# A nanobody against a Planococcus RDD family protein

The target is an RDD family protein from Planococcus, possibly a single domain of it: MHDLTKKRAKAAVVDSVISTAVPLALEPLLRKKIKNEAFLQVAAPTLVFWGLEYVQLRLQGQTLGQKAFGIKVESEDGNELTDSQILKRVLHRDTISPLAYLRDREKYADAKGEKFPHDAYAHTVVKEQ

The starting binder is a 126-residue nanobody (VHH): QVQLVESGGGLVQAGGSLRLSCAVSGRSLGLYNSGWFRQAPGKEREFVATIGAIFGTTLYADSVKGRFTISRDTAKNMVFLQMNSLKIEDTALYYCAVGPGPGPEHGYLAEAFFYWGQGTQVTVSS

Predicted complex (target, then binder):
């Protein structure tokens, strides 16, 4: 397994831990304004998680976990990440990207961890800094 | 502190079925991607199946696809692996694991999981 693939996985774990802690810390405040328990327990933590990732990628091109492991998300064309690229990447990543990876493992292994299916879909690439 | 306890392993004849259970304590399962991995003696731990936290996306290794089914009961905080049409090659120590995140990104890699059970032995005989 390529070193970059391991770094991506570790960064994702760190980001998930950070993003889980934020909604938990905000829970008392959220409960004051939101009374639907299903929304509060499922949708709100998910929306906070995605919002933090959007902001981090929009401002820096990398999440805190990615920064900790020295990796960055870049556009294939060398320009700044667009909102469309970030949205496409995140939605694909959290739904069908791992299925697409397993269906064509050789293709994505040949990319040496730089392009997962959600990167290809969004026309992004992950590079070491 | 999250703890995972596997059960349901044992000795079973080839072609038979077995259902593994994983009881998760400490935190709600609805916040975790949950998976099963296995390790045969002298081999590396390998991915078996994962179910995603929010959308319930299921992932399977090619070697078990069509024979094994991962499921969960979030109300009881349990993860299950239904294993049908068992083969001798399925003999291994089976581990339950959970990792954070809204979806199962890298859910086929052990690095995506940070809470692990002790394992339950599955032995398939001819």

Residues are numbered sequentially along each chain, without an antibody numbering scheme. Every structure and every effect on binding described here comes from computation, not experiment.

The site is largely helical. In the starting complex, the binder's CDR3 lies against target R8, A9, V13, S16, F49 and R93 and extends to P98, Y101 and L102. CDR2 meets target W50, T95, P98, L99 and L102, and the binder's framework residue F47 also rests on L102. Each round changes the best binder so far, called the working design, and is compared with it.

## CDR3 and its partner loops

Round 1 makes P102->A + L109->S, and predicted affinity decreases sharply. Binder P102 sits against target F49, and binder L109 against target M1. The variant cannot be placed reliably on the target. Both changes remove nonpolar surface, and losing proline may also loosen the loop, but their effects cannot be separated. The starting design is kept.

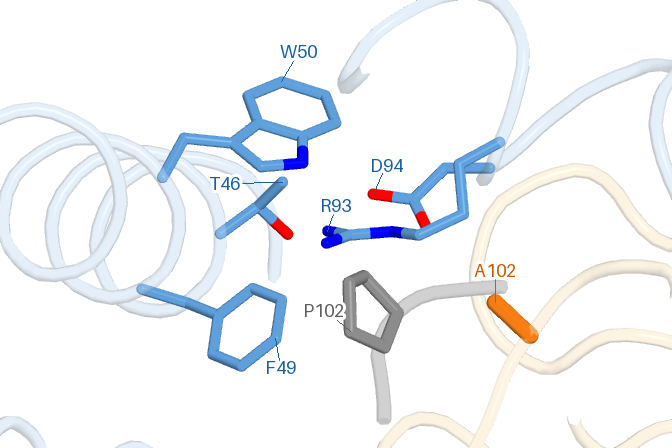
P102->A laid onto the earlier pose near target T46, F49 and W50, with the old side chain gray, the new one orange and target residues blue. Each close-up shows one of several predicted models, with close polar atoms joined by dashes; a bond that most other predictions lack is treated as absent in the text.

In round 2, P104->S is predicted to be advantageous, and it enters the working design. This CDR3 position makes only glancing contact, with target D94 and P98 before and with A12, R93 and D94 after. The larger differences lie elsewhere. The backbone of binder G103 gains a hydrogen bond to target D94, binder P102 reaches target T46, and binder I54 replaces F55 against target W50. Binder E105 loses its salt bridge to target R93, and binder Y108 leaves target P98. Removing proline's constraint plausibly lets the loop settle differently.

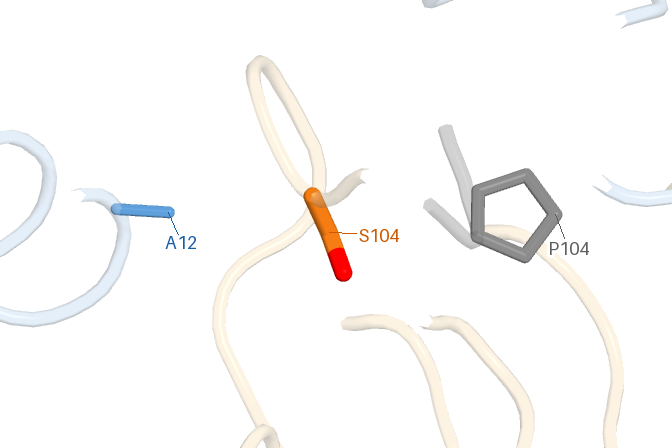
P104->S near target A12, with the old binder laid onto the new pose.

Round 3 combines P100->M + E111->Y, which is predicted to be severely damaging and is dropped. In CDR3, P100 lies on target V13 and S16, and E111 on target M1 and K6. No dependable complex emerges for the variant. Methionine may fit poorly where a compact ring sits against a helix, or tyrosine may be too bulky at 111.

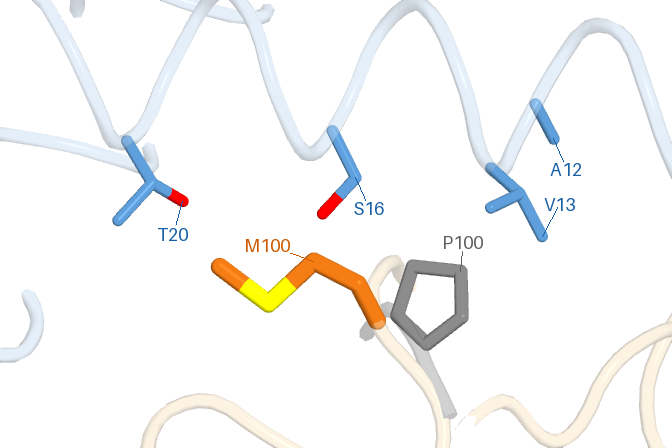
P100->M laid onto the earlier pose among target A12, V13, S16 and T20.

With S28->R + E111->F in round 4, predicted affinity falls steeply, so neither change is kept. Binder S28, in CDR1, touches target Q41 and hydrogen-bonds to it through the backbone, while binder E111 meets target M1 and K6. The variant's position is again uncertain. Both rounds with an aromatic ring at 111 fare badly, which suggests a poor fit, although each includes another change.

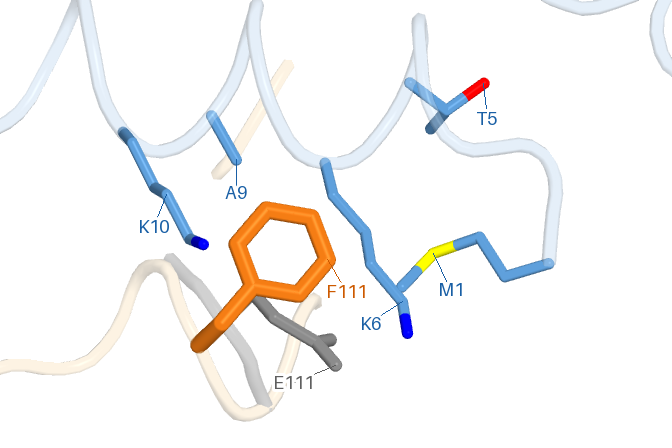
E111->F laid onto the earlier pose beside target M1, K6, A9 and K10.

Round 5 tries F55->S + G103->K, and the pair is predicted to be highly damaging. The ring of F55, in CDR2, rests on target D94 and T95, and the backbone of binder G103 bonds to D94. There is no trustworthy model of the new contacts. Serine gives up the ring's surface, and lysine may lack room despite having a charge complementary to D94. The working design stands.

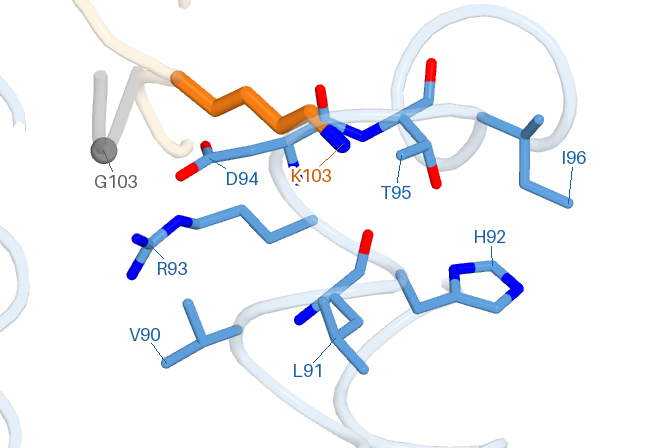
G103->K laid onto the earlier pose near target R93, D94 and T95.

Round 6 brings G103->S + H106->F, and predicted affinity increases. Serine 103 keeps a hydrogen bond to target D94 and adds contact with target F49. Also in CDR3, H106 touches target T5 and F116, whereas phenylalanine covers R8, A9, A12 and F116. A nonpolar ring suits this patch of alanines, an aromatic neighbour and an arginine's hydrocarbon stem. Binder G101 gains a backbone hydrogen bond to target S16, and binder Y108 gains target P98 and F116, while binder S28 and I54 lose their contacts with target Q41 and W50. Both changes are carried forward and share the credit.

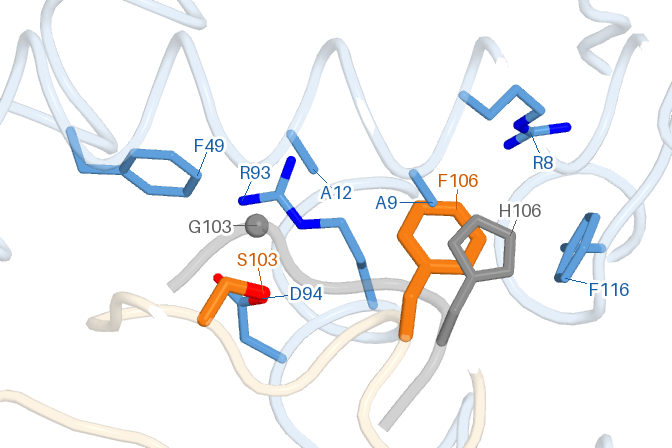
H106->F and G103->S with target R8, A9, A12, F49, D94 and F116.

In round 7, Y108->H lowers predicted affinity and is set aside. This CDR3 tyrosine spans target P98, Y101, L102 and F116, but histidine reaches only Y101 and L102. Binder F55 picks up target D94 and T95, yet the hydrogen bonds from binder S103 to target D94 and from binder E105 to target H118 disappear. The smaller, more polar ring probably covers this hydrophobic surface less well and gives the loop less support.

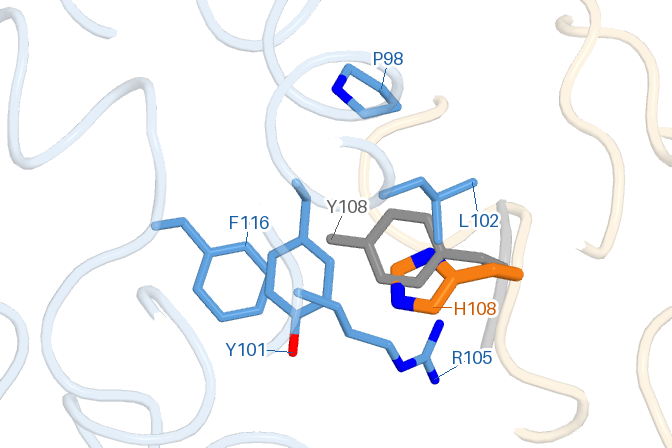
Y108->H beside target P98, Y101, L102 and F116.

## CDR2 and the surrounding contacts

Round 8 introduces T58->F + L59->M in CDR2, which is predicted to be tolerated, with no clear gain. Position 58 only grazes target L99 with either side chain. Leucine 59 contacts target P98, L99 and L102, while methionine retains just L102. Binder F55 gains target D94, which might offset that loss. The working design keeps T58 and L59.

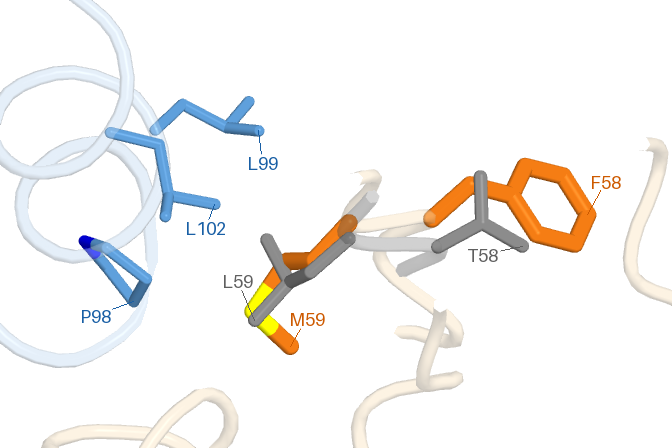
L59->M and T58->F near target P98, L99 and L102.

Predicted affinity increases in round 9 with T57->I, which is adopted. Threonine at this CDR2 position hydrogen-bonds to the backbone of target T95 in the starting design, but by now it only rests on target L99. Isoleucine contacts both T95 and L99, and binder F55 returns to target W50. Isoleucine keeps threonine's branched shape while replacing the hydroxyl with more hydrocarbon, a likely advantage next to a leucine.

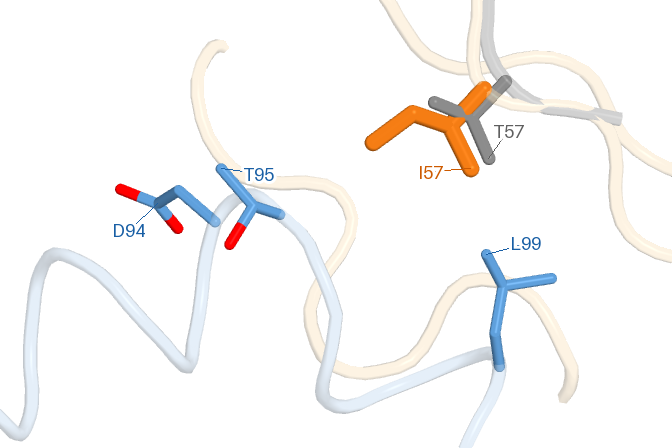
T57->I beside target D94, T95 and L99.

Round 10 tests L31->T in CDR1, and predicted affinity is essentially unchanged. Leucine lies against target P45, whereas threonine merely brushes target Q41. The leucine contact therefore seems to contribute little. With no gain from the change, L31 stays.

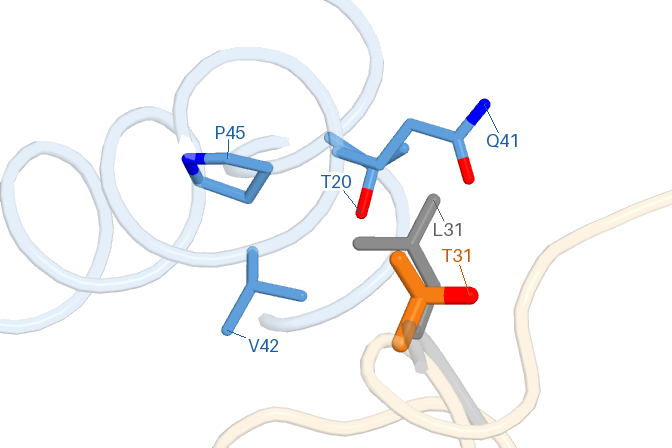
L31->T near target T20, Q41, V42 and P45.

In round 11, S103->G + F113->Y in CDR3 is predicted to be strongly damaging and is discarded. Glycine loses serine's hydrogen bond to target D94 and most of its contact with target F49. Position 113 has no stable target contact with either ring. Binder F47 and I57 lose their contacts with target L102, T95 and L99, and like charges approach: binder K65 nears target R103, and binder E105 nears target D94. Serine may help hold the whole interface in register. However, earlier working designs manage with glycine, and an indirect effect of Y113 remains possible.

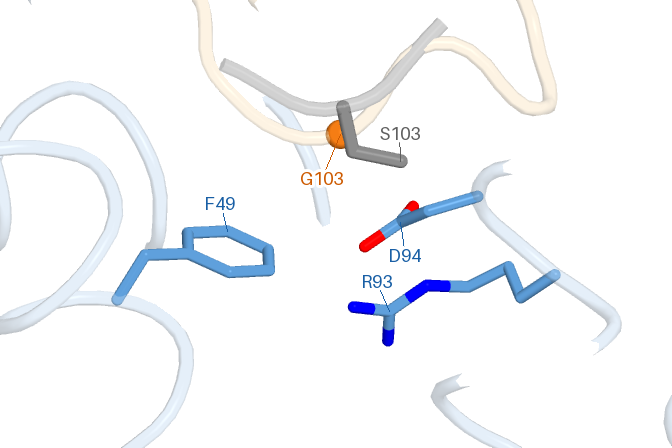
S103->G with target F49, R93 and D94.

Round 12 pairs I54->A + E111->I, and the result is predicted to be advantageous. In CDR2, alanine gives up isoleucine's contact with target V42 and only skims V42 and T46. At binder position 111, glutamate touches target M1, while isoleucine lies along target K6 and K10. Lysines have long hydrocarbon stems, so a branched aliphatic residue can suit them, perhaps better than the rings tried earlier. Binder S28 gains a hydrogen bond to target Q41, and binder I57 loses target T95. Both changes join the working design, their separate contributions unknown.

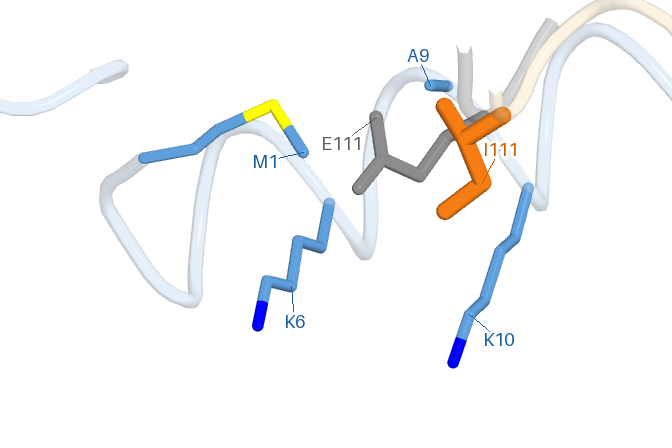
E111->I beside target M1, K6, A9 and K10.

A53->R, in round 13, causes a large decrease in predicted affinity and is not kept. This CDR2 alanine scarcely reaches target V42. Arginine forms a hydrogen bond to the V42 backbone, and binder E105 gains a salt bridge to target R8. However, binder L31, P100 and Y108 lose their contacts with target Q41, V13 and P98, respectively. The long side chain appears to shift the binder, so new polar bonds come at the cost of packing across the site.

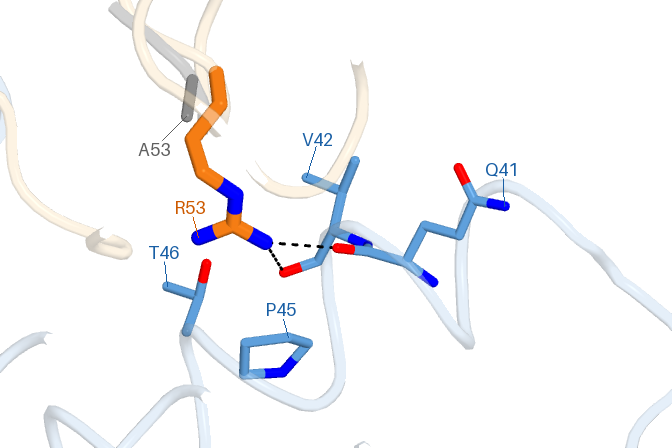
A53->R near target Q41, V42, P45 and T46.

## CDR1 and the rim of the interface

Round 14 makes A110->P in CDR3, which is predicted to be damaging, so alanine remains. Neither residue touches the target consistently, and the contacts do not explain the result. Proline may restrict the backbone between binder L109 and I111, which both face the target.

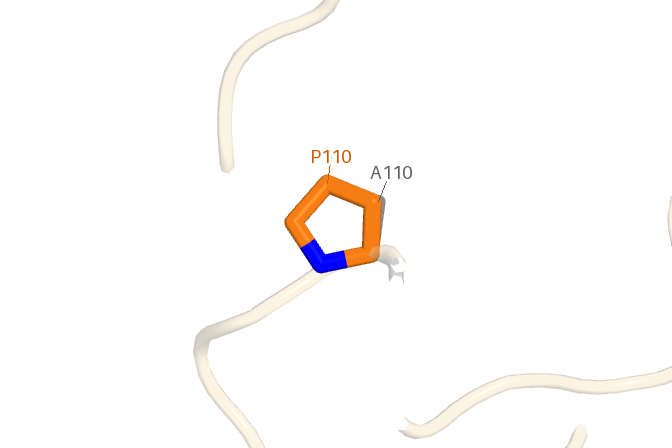
A110->P, with no target residue close enough to be drawn.

In round 15, L31->F + L59->A sends predicted affinity down sharply, and the pair is dropped. Binder L31 now rests on target Q41, and binder L59 on target P98, L99 and L102. The variant has no well-defined placement. Methionine at 59 is tolerated in round 8, so alanine may simply be too short for that hydrophobic patch. Crowding by phenylalanine at 31 could also be responsible.

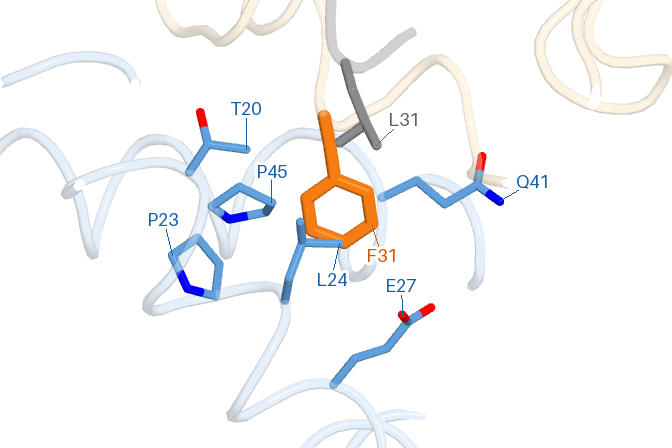
L31->F laid onto the earlier pose near target T20, L24, Q41 and P45.

Round 16 repeats L31->T on the current working design, where it is predicted to be tolerated. Leucine's contact with target Q41 fades to a light touch, and binder I57 regains target T95. As in round 10, a smaller polar residue seems to do about as well here. L31 is retained.

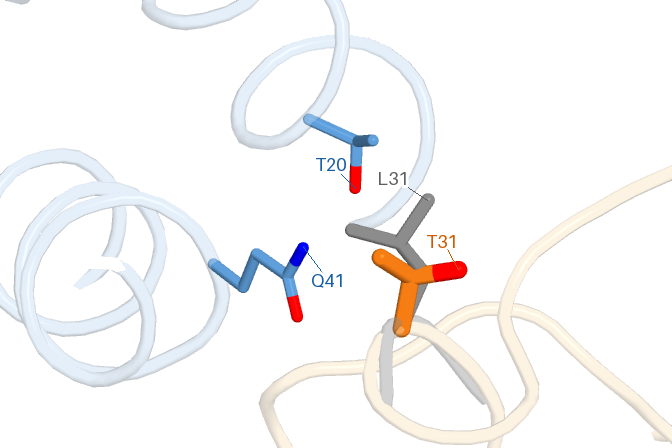
L31->T beside target T20 and Q41.

Round 17 applies G30->L + E105->Q, and predicted affinity increases. In CDR1, glycine hardly meets target Q41 and V42, whereas leucine packs against both. In CDR3, E105 at this stage has a salt bridge to target R93 and a hydrogen bond to target H118. Glutamine loses both bonds and its contact with H118, but still lies against R93. Binder I57 also recovers target T95. The added packing may outweigh the lost bonds, or a neutral residue may be more comfortable near acidic target D94. Both changes are kept.

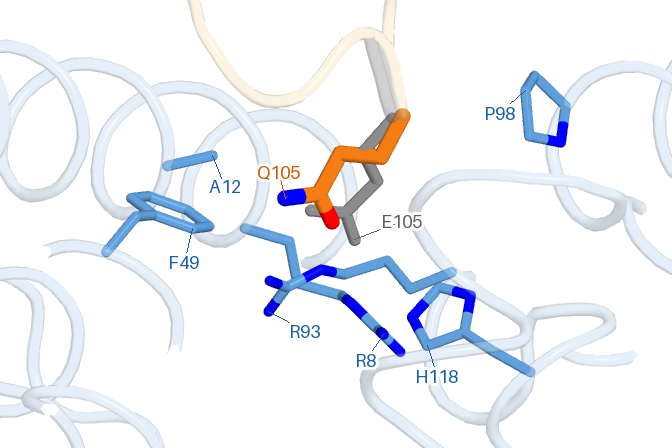
E105->Q with target R8, F49, R93 and H118.

## The whole interface

The design from round 17 is the best overall, with a confidently modelled interface and far higher predicted affinity than the start. It carries G30->L + I54->A + T57->I + G103->S + P104->S + E105->Q + H106->F + E111->I.

Its sequence is: QVQLVESGGGLVQAGGSLRLSCAVSGRSLLLYNSGWFRQAPGKEREFVATIGAAFGITLYADSVKGRFTISRDTAKNMVFLQMNSLKIEDTALYYCAVGPGPSSQFGYLAIAFFYWGQGTQVTVSS

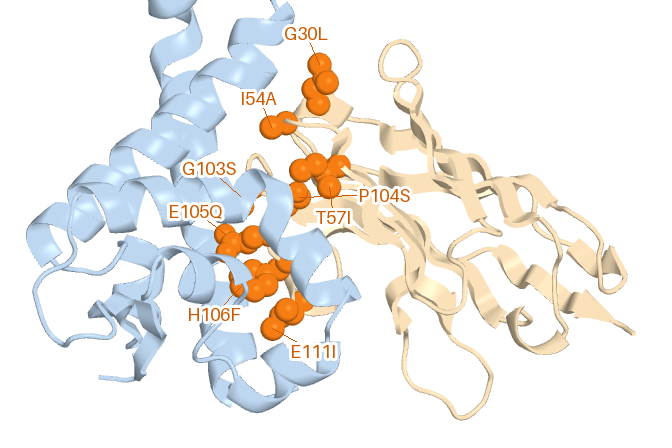
The whole final complex, with the target pale blue, the binder pale orange and side chains that differ from the start as orange spheres.

## What this target wants from a binder

The predictions favor broad, well-fitted nonpolar contact, led by CDR3. Binder F106 covers target R8, A9, A12 and F116, and binder Y108 supplies a large ring for target P98, Y101 and L102. In CDR2, aliphatic side chains at 57 and 59 suit the target surface from T95 to L102, supported by binder F47 on L102 and binder F55 on target W50. Binder P100 and P102 remain as compact rings against target V13 and F49.

The favored designs have a small hydrogen-bonding residue at 103 for target D94, serine in place of proline at 104, and aliphatic residues at 30 and 111 for target V42 and the stems of K6 and K10. The evidence for 30, 103, 106 and 111 comes only from paired changes. Position 31 accepts leucine or threonine, and the salt bridge from 105 appears dispensable.

The predictions argue against arginine at 53, histidine at 108 and proline at 110. Less certainly, they also disfavor aromatic rings at 111, lysine at 103, and replacing P100 or shrinking F55, L59, P102 or L109. A new hydrogen bond or salt bridge is not expected to help if it costs the surrounding packing.